# Recognition of a bacterial DUF4160 protein by a minibinder

The target is a bacterial DUF4160 domain-containing protein.

Target sequence: MPTVLYISGWRLFFYSNEGSEPIHIHAQKADMECKFWILSEEVDIKEAFSFNLSTSGRKEIRKIIFKNFDLIVDSWNAYFNK

Starting minibinder sequence: MILSEDEFYRKYNRLIGRALRGRPGIDSAFEFIDQIRDEGLSDEEAYQRVVAYLRENFGIEVSERDEDD

Computed backbone of the complex, before any changes:
């Protein structure tokens, strides 16, 4: 399960067996877990699910994803040969 | 009209990310939208504030409606 980034206690990663799904990113910090669909053409994201994700946590992870948008997209495409 | 917190951050996190991805100073821009969120501005007022901020602090013009140019 490749890790894209560790920052501010967040681990951003994807599972190696999910390459047939639309591009997305998983994130976890402490007991918070979430998954976001990456809308690469729109430069946007949609929350797929979350567990124990606080309001401040959601705001924080969304900022991290947008700051690192190109890295996340490039990492996915490189790993799955897209 | 005043956007909900979710609508506000969905719109402006994206706008900031598109405008400043890969650039230093992006954290300051996120702090700015936190400040204006607390002011209770209308959608139009918030947009004008963010556009002016980007122009004045980064030299970026966000004059198109959605995606042109």
């Amino acid at each position: 399960m490749p890790t894209v980034l560790y920052i501010s206690g967040w681990r951003l990663f994807f599972y190696s067996n999910e390459g047939s799904e639309p591009i997305h990113i998983h994130a976890q910090k402490a007991d918070m877990e979430c998954k976001f669909w990456i809308l690469s053409e729109e430069v946007d994201i949609k929350e797929a699910f979350s567990f124990n994700l606080s309001t401040s946590g959601r705001k924080e992870i969304r900022k991290i994803i947008f700051k690192n948008f190109d890295l996340i997209v490039d990492s996915w495409n490189a790993y799955f040969n897209k | 009209m005043i956007l909900s917190e979710d609508e506000f951050y969905r719109k402006y996190n994206r706008l900031i990310g598109r405008a400043l991805r890969g650039r230093p100073g992006i954290d300051s821009a996120f702090e700015f939208i936190d400040q204006i969120r607390d002011e209770g501005l209308s959608d139009e007022e918030a947009y004008q504030r963010v556009v002016a901020y980007l122009r004045e602090n980064f030299g970026i013009e966000v004059s198109e409606r959605d995606e042109d140019d």

All structures and outcomes described here are computed predictions rather than measurements.

## Binder helix 2 and the target's lysines

What is modeled first is the binder mutation Phe30Gln, and it appears to impair binding. In the starting design, the initial incumbent, Phe30 rests against target Lys63 and Lys67. Lysine has a hydrocarbon stem that suits an aromatic ring, and a polar amide probably covers it less well. The mutant has no reliable bound structure, so this reading rests on the old contacts.

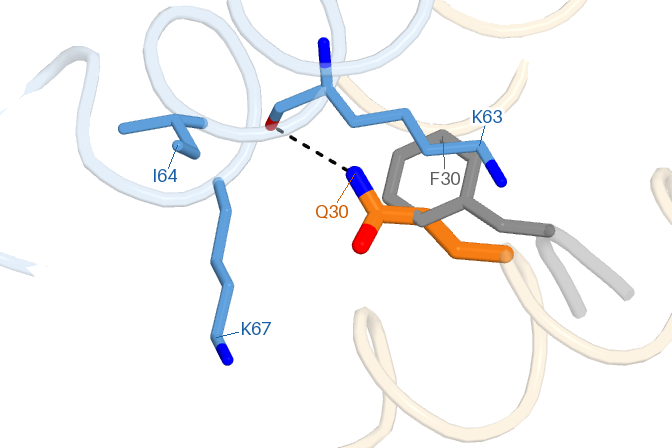
Phe30Gln is shown with the old side chain in gray, the new one in orange, and target Lys63, Ile64 and Lys67 in blue. These views use one predicted model apiece and draw its polar contacts as dashes; some don't hold up in repeat predictions, and the text doesn't count them.

With Asp27Ser installed, the design is predicted to be an inferior binder. Asp27, a turn away from Phe30, forms a salt bridge with target Lys67. Serine's contacts are uncertain, but a neutral hydroxyl cannot replace that pairing of charges.

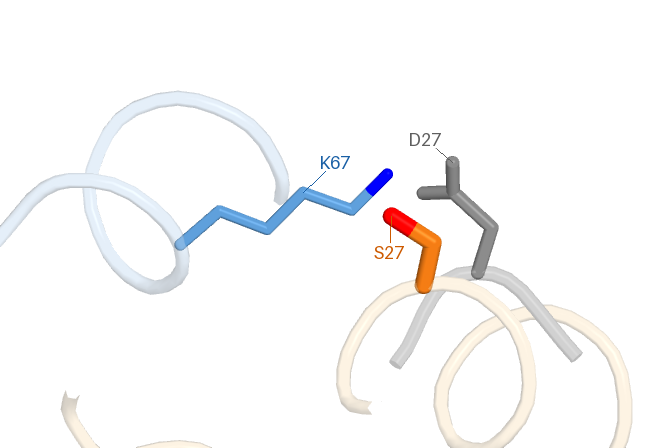
Asp27Ser is shown beside target Lys67.

As a result of Phe30Trp, predicted affinity decreases. Tryptophan keeps an aromatic face for target Lys63 and Lys67, yet no dependable binding mode emerges. The larger indole may fit poorly where the phenyl ring lies.

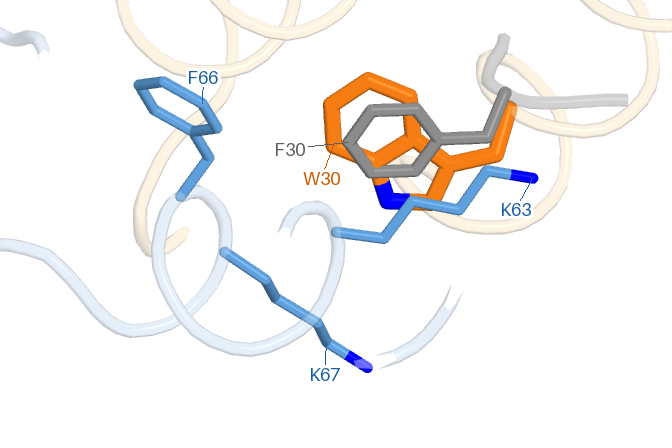
Phe30Trp is shown with target Lys63, Phe66 and Lys67.

As for Asp34Pro, the mutant is expected to bind worse. Asp34 makes salt bridges with target Lys59 and Lys63. Proline removes the charge and tends to disrupt helices; either could matter, and the modeled complex is too uncertain to separate them.

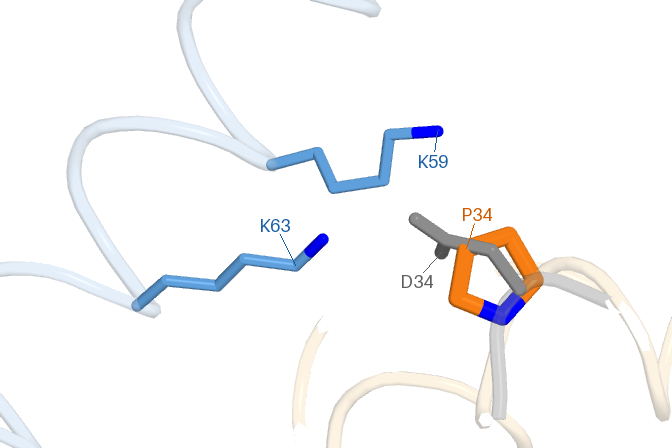
Asp34Pro is laid onto the incumbent's pose beside target Lys59 and Lys63.

## Contacts along binder helices 1 and 2

The next mutant modeled carries Arg14Lys, which appears to weaken binding. Arg14, on helix 1, hydrogen-bonds to the backbone of target Glu42 and Val43 and lies against target Val43, Asp44 and Phe66. Lysine cannot be placed with confidence. Because it keeps the charge, the loss suggests that arginine's flat, hydrogen-bonding guanidinium group matters.

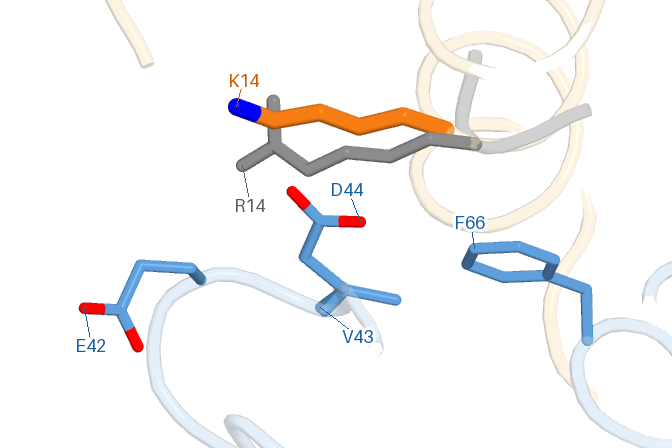
Arg14Lys is shown with target Glu42, Val43, Asp44 and Phe66.

With Asp27Gly in place, the prediction is for a poorer binder. Glycine gives up the salt bridge to target Lys67 and may also loosen helix 2. How this mutant sits on the target is unresolved.

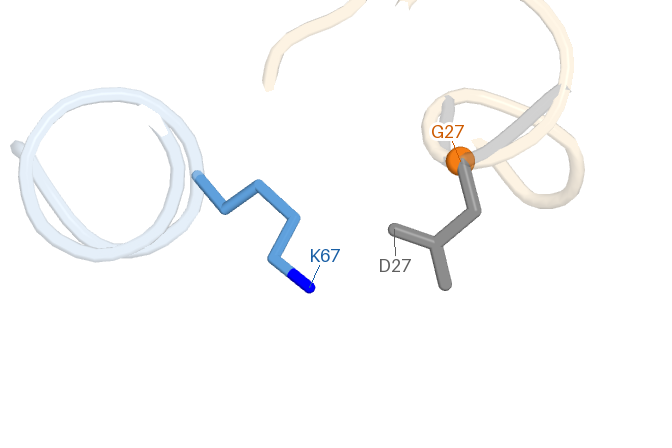
Asp27Gly is overlaid on the incumbent's pose next to target Lys67.

Following Tyr9Thr, computed affinity falls. Tyr9, on helix 1, leans on target Lys59. Short, branched threonine probably cannot cover the same stretch of lysine, although there is no trustworthy structure to confirm this.

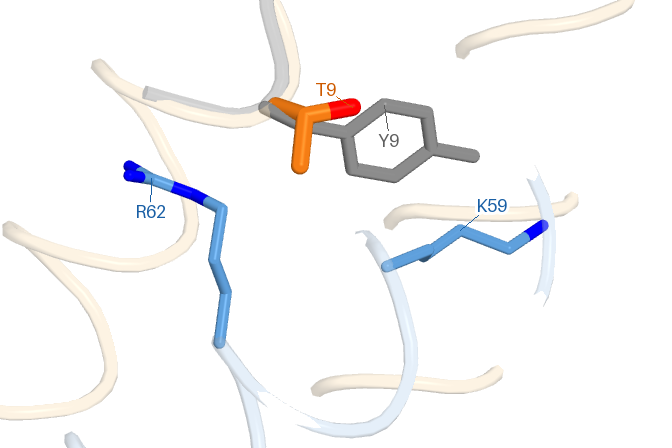
Tyr9Thr is laid onto the incumbent's pose with target Lys59 and Arg62.

As for Asp27Gln, the design ends up binding worse in the model. Its bound geometry is again unclear. Serine, glycine and glutamine differ in size and helix preference but are all neutral, which points to the charge facing target Lys67 as the important feature.

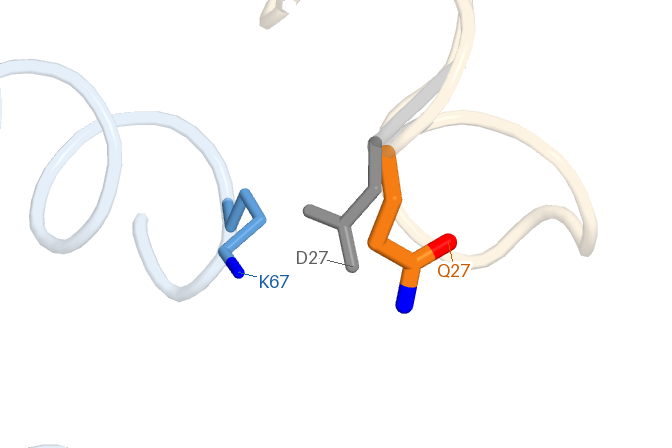
Asp27Gln is superimposed on the incumbent's pose beside target Lys67.

When Asp34His is modeled, it appears to impair binding. Histidine, whose position remains uncertain, is mostly uncharged and so a poor substitute opposite target Lys59 and Lys63. It is easier on a helix than proline, making lost charge the simplest explanation for both mutants.

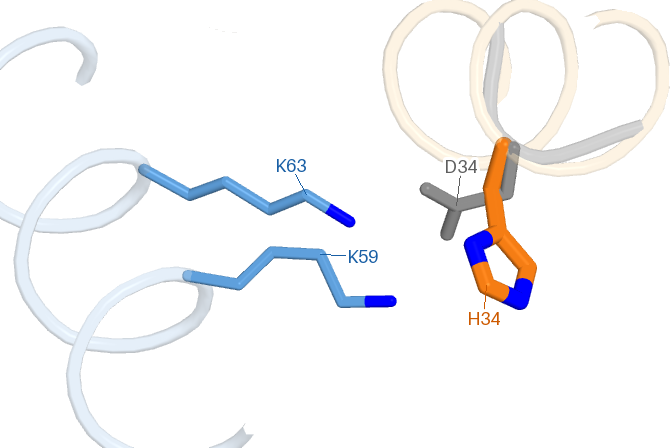
Asp34His is overlaid on the incumbent's pose with target Lys59 and Lys63.

With Arg10Asn installed, the binder is expected to prove inferior. Arg10, on helix 1, presses against target Arg62, bringing like charges together. Asparagine removes that repulsion but yields no convincing complex, so neutralizing the position seems insufficient.

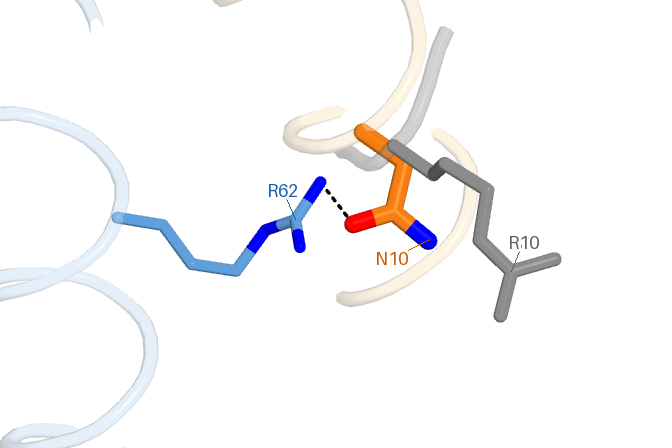
Arg10Asn is shown beside target Arg62.

As a result of Phe30Glu, predicted affinity drops. A carboxylate might seem a natural partner for target Lys63 and Lys67, but the mutant finds no well-defined placement. At this spot, nonpolar packing apparently counts for more than complementary charge.

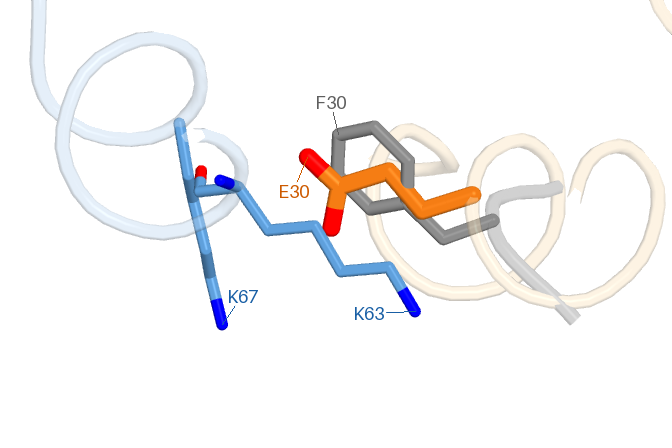
Phe30Glu is shown with target Lys63 and Lys67.

As for Arg10His, the mutant is predicted to bind far better, and it replaces the starting design as the incumbent. His10 stays against target Arg62 without arginine's full positive charge, and it adds packing with target Phe66 and a hydrogen bond to target Asp44. Nearby, binder Asp6 gains a salt bridge to target Arg62, while binder Asn13 shifts from target Phe66 to Arg62. Since asparagine also removes the repulsion, histidine's advantage probably lies in a ring that can both pack and hydrogen-bond.

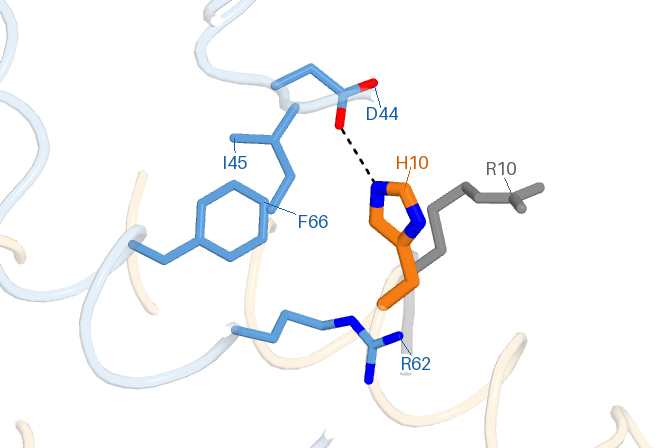
Arg10His is shown with target Asp44, Ile45, Arg62 and Phe66.

## The target helix from Lys59 to Lys67

What is modeled next, with His10 retained, is Leu20Lys, and it appears to impair binding severely. Leu20, on helix 1, has no persistent contact with the target, whereas Lys20 hydrogen-bonds to the backbone of target Lys67. Binder Glu5 gains a salt bridge to target Lys59, the backbone of binder Phe30 hydrogen-bonds to target Lys63, and binder Asn13 returns to target Phe66. However, binder Asp6, His10 and Asn13 all lose contacts with target Arg62, which plausibly outweighs the gains.

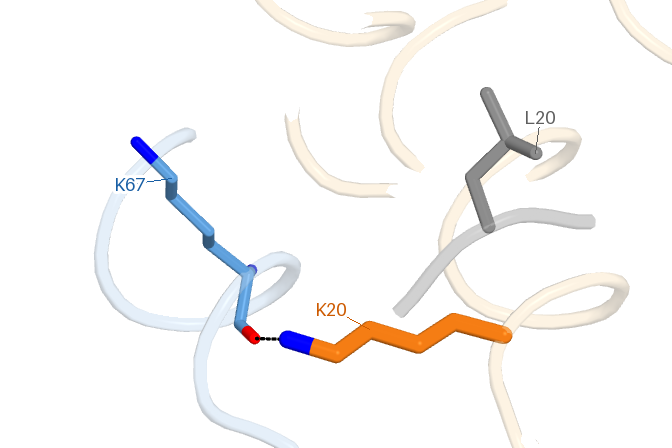
Leu20Lys is shown beside target Lys67.

With Phe30Leu installed, the design is predicted to be a far inferior binder. Leucine is hydrophobic but lacks the broad, flat face that Phe30 offers target Lys63 and Lys67. Shape may therefore matter, though the new contacts cannot be established.

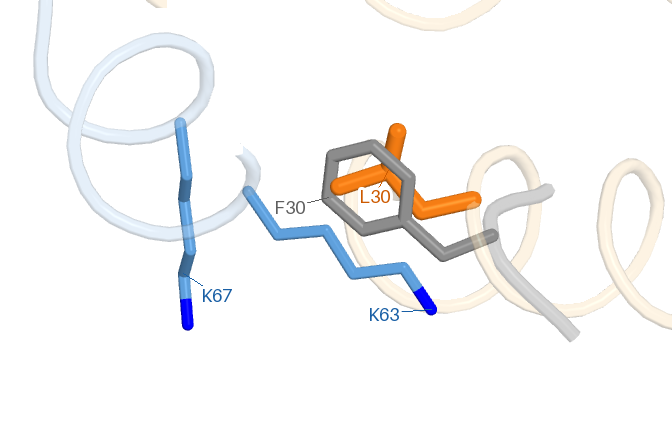
Phe30Leu is shown with target Lys63 and Lys67.

As a result of Asn13Tyr, computed affinity increases greatly, and Tyr13 joins His10 in the incumbent. Where Asn13 on helix 1 touches only target Arg62, tyrosine spreads across target Lys59, Arg62 and Lys63. Binder Asp6 now packs against target Arg58, and binder His10 adds hydrogen bonds to target Arg62 and the backbone of target Ile45. Binder Arg14 gives up its hydrogen bonds to the backbone of target Glu42 and Val43. The likely benefit is an aromatic ring covering long basic side chains, together with a better-seated His10.

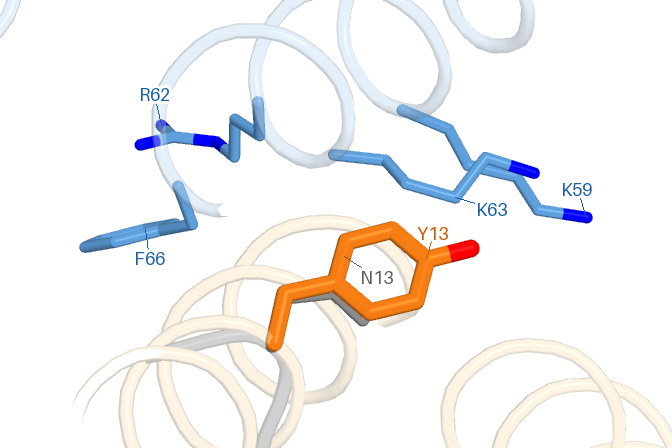
Asn13Tyr is shown with target Lys59, Arg62, Lys63 and Phe66.

As for Phe30Ile, the mutant is expected to bind much worse. Ile30 still meets target Lys63 but no longer reaches Lys67, and binder Arg21 loses its contact with target Val43. Taken with the other substitutions here, this suggests that phenylalanine has the size, shape and nonpolar surface needed to span the lysines.

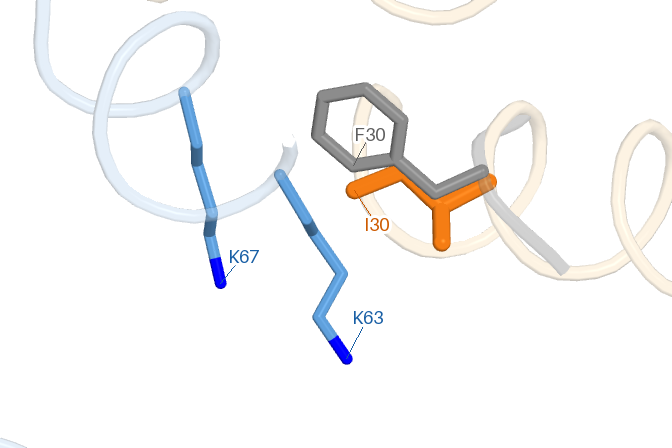
Phe30Ile is shown with target Lys63 and Lys67.

## Binder helix 3 and the loop after helix 1

Modeling Ala52Gly appears to leave binding essentially unaffected, and the incumbent keeps alanine. Neither residue at this helix 3 position makes lasting contact with the target, which is consistent with the neutral result.

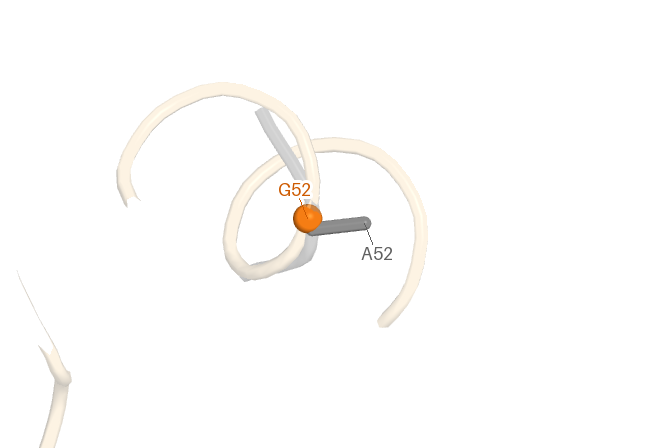
Ala52Gly is shown with no target residue close enough to be drawn.

With Arg21Tyr installed, the binder is predicted to be inferior. Arg21, in the loop, touches target Val43 and Asp70 and forms a salt bridge with the latter. Tyr21 instead lies along target Lys67, Asn68, Phe69 and Asp70 and hydrogen-bonds to the backbone of target Asp70 and Leu71. Binder Arg14 takes over from binder Arg18 in bonding to the backbone of target Glu42 and Val43, while binder His10 loses its bond to target Ile45. The wider contact apparently does not repay the lost salt bridge and the rearrangement along helix 1.

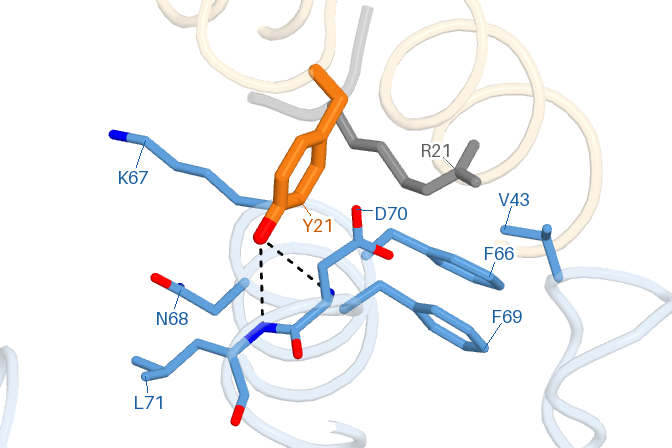
Arg21Tyr is shown with target Val43 and the target segment from Phe66 to Leu71.

## The interface as a whole

The best design carries Arg10His and Asn13Tyr. Its interface is modeled with confidence, and it is predicted to bind far better than the starting design.

Final sequence: MILSEDEFYHKYYRLIGRALRGRPGIDSAFEFIDQIRDEGLSDEEAYQRVVAYLRENFGIEVSERDEDD

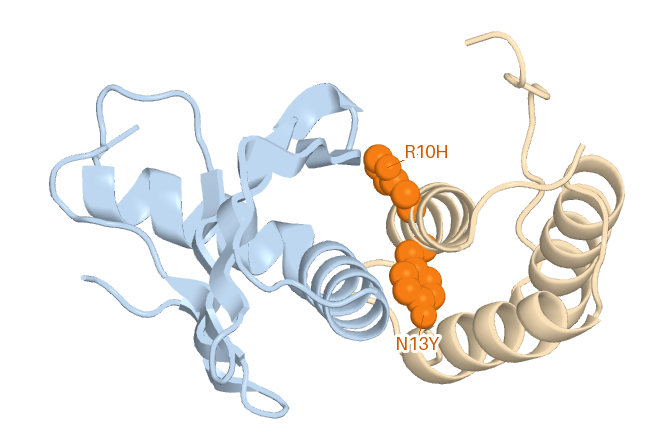
The final complex is shown with the target in pale blue, the binder in pale orange, and the side chains that differ from the start as orange spheres.

The predictions favor a binder that lays rings across the target's basic helix. Binder Tyr9 covers target Lys59, binder Tyr13 spans target Lys59, Arg62 and Lys63, and binder Phe30 bridges target Lys63 and Lys67. At position 10 they favor histidine, which packs against target Arg62 and Phe66 while hydrogen-bonding to the target strand at Asp44 and Ile45.

Charged residues complete the favored surface. Binder Asp6, Asp27 and Asp34 pair with target Arg62, Lys67 and Lys59, respectively. Binder Arg14 and Arg21 pair with target Asp44 and Asp70, and binder Arg18 holds the target backbone at Glu42 and Val43.

The predictions argue against removing the binder's charge at 27 or 34, shortening Tyr9, placing arginine or asparagine at 10, or trading Phe30 for a polar, aliphatic or larger aromatic residue. They also disfavor lysine at 14 or 20 and tyrosine at 21. New contacts at the rim appear to be a poor exchange when they disturb those around binder His10.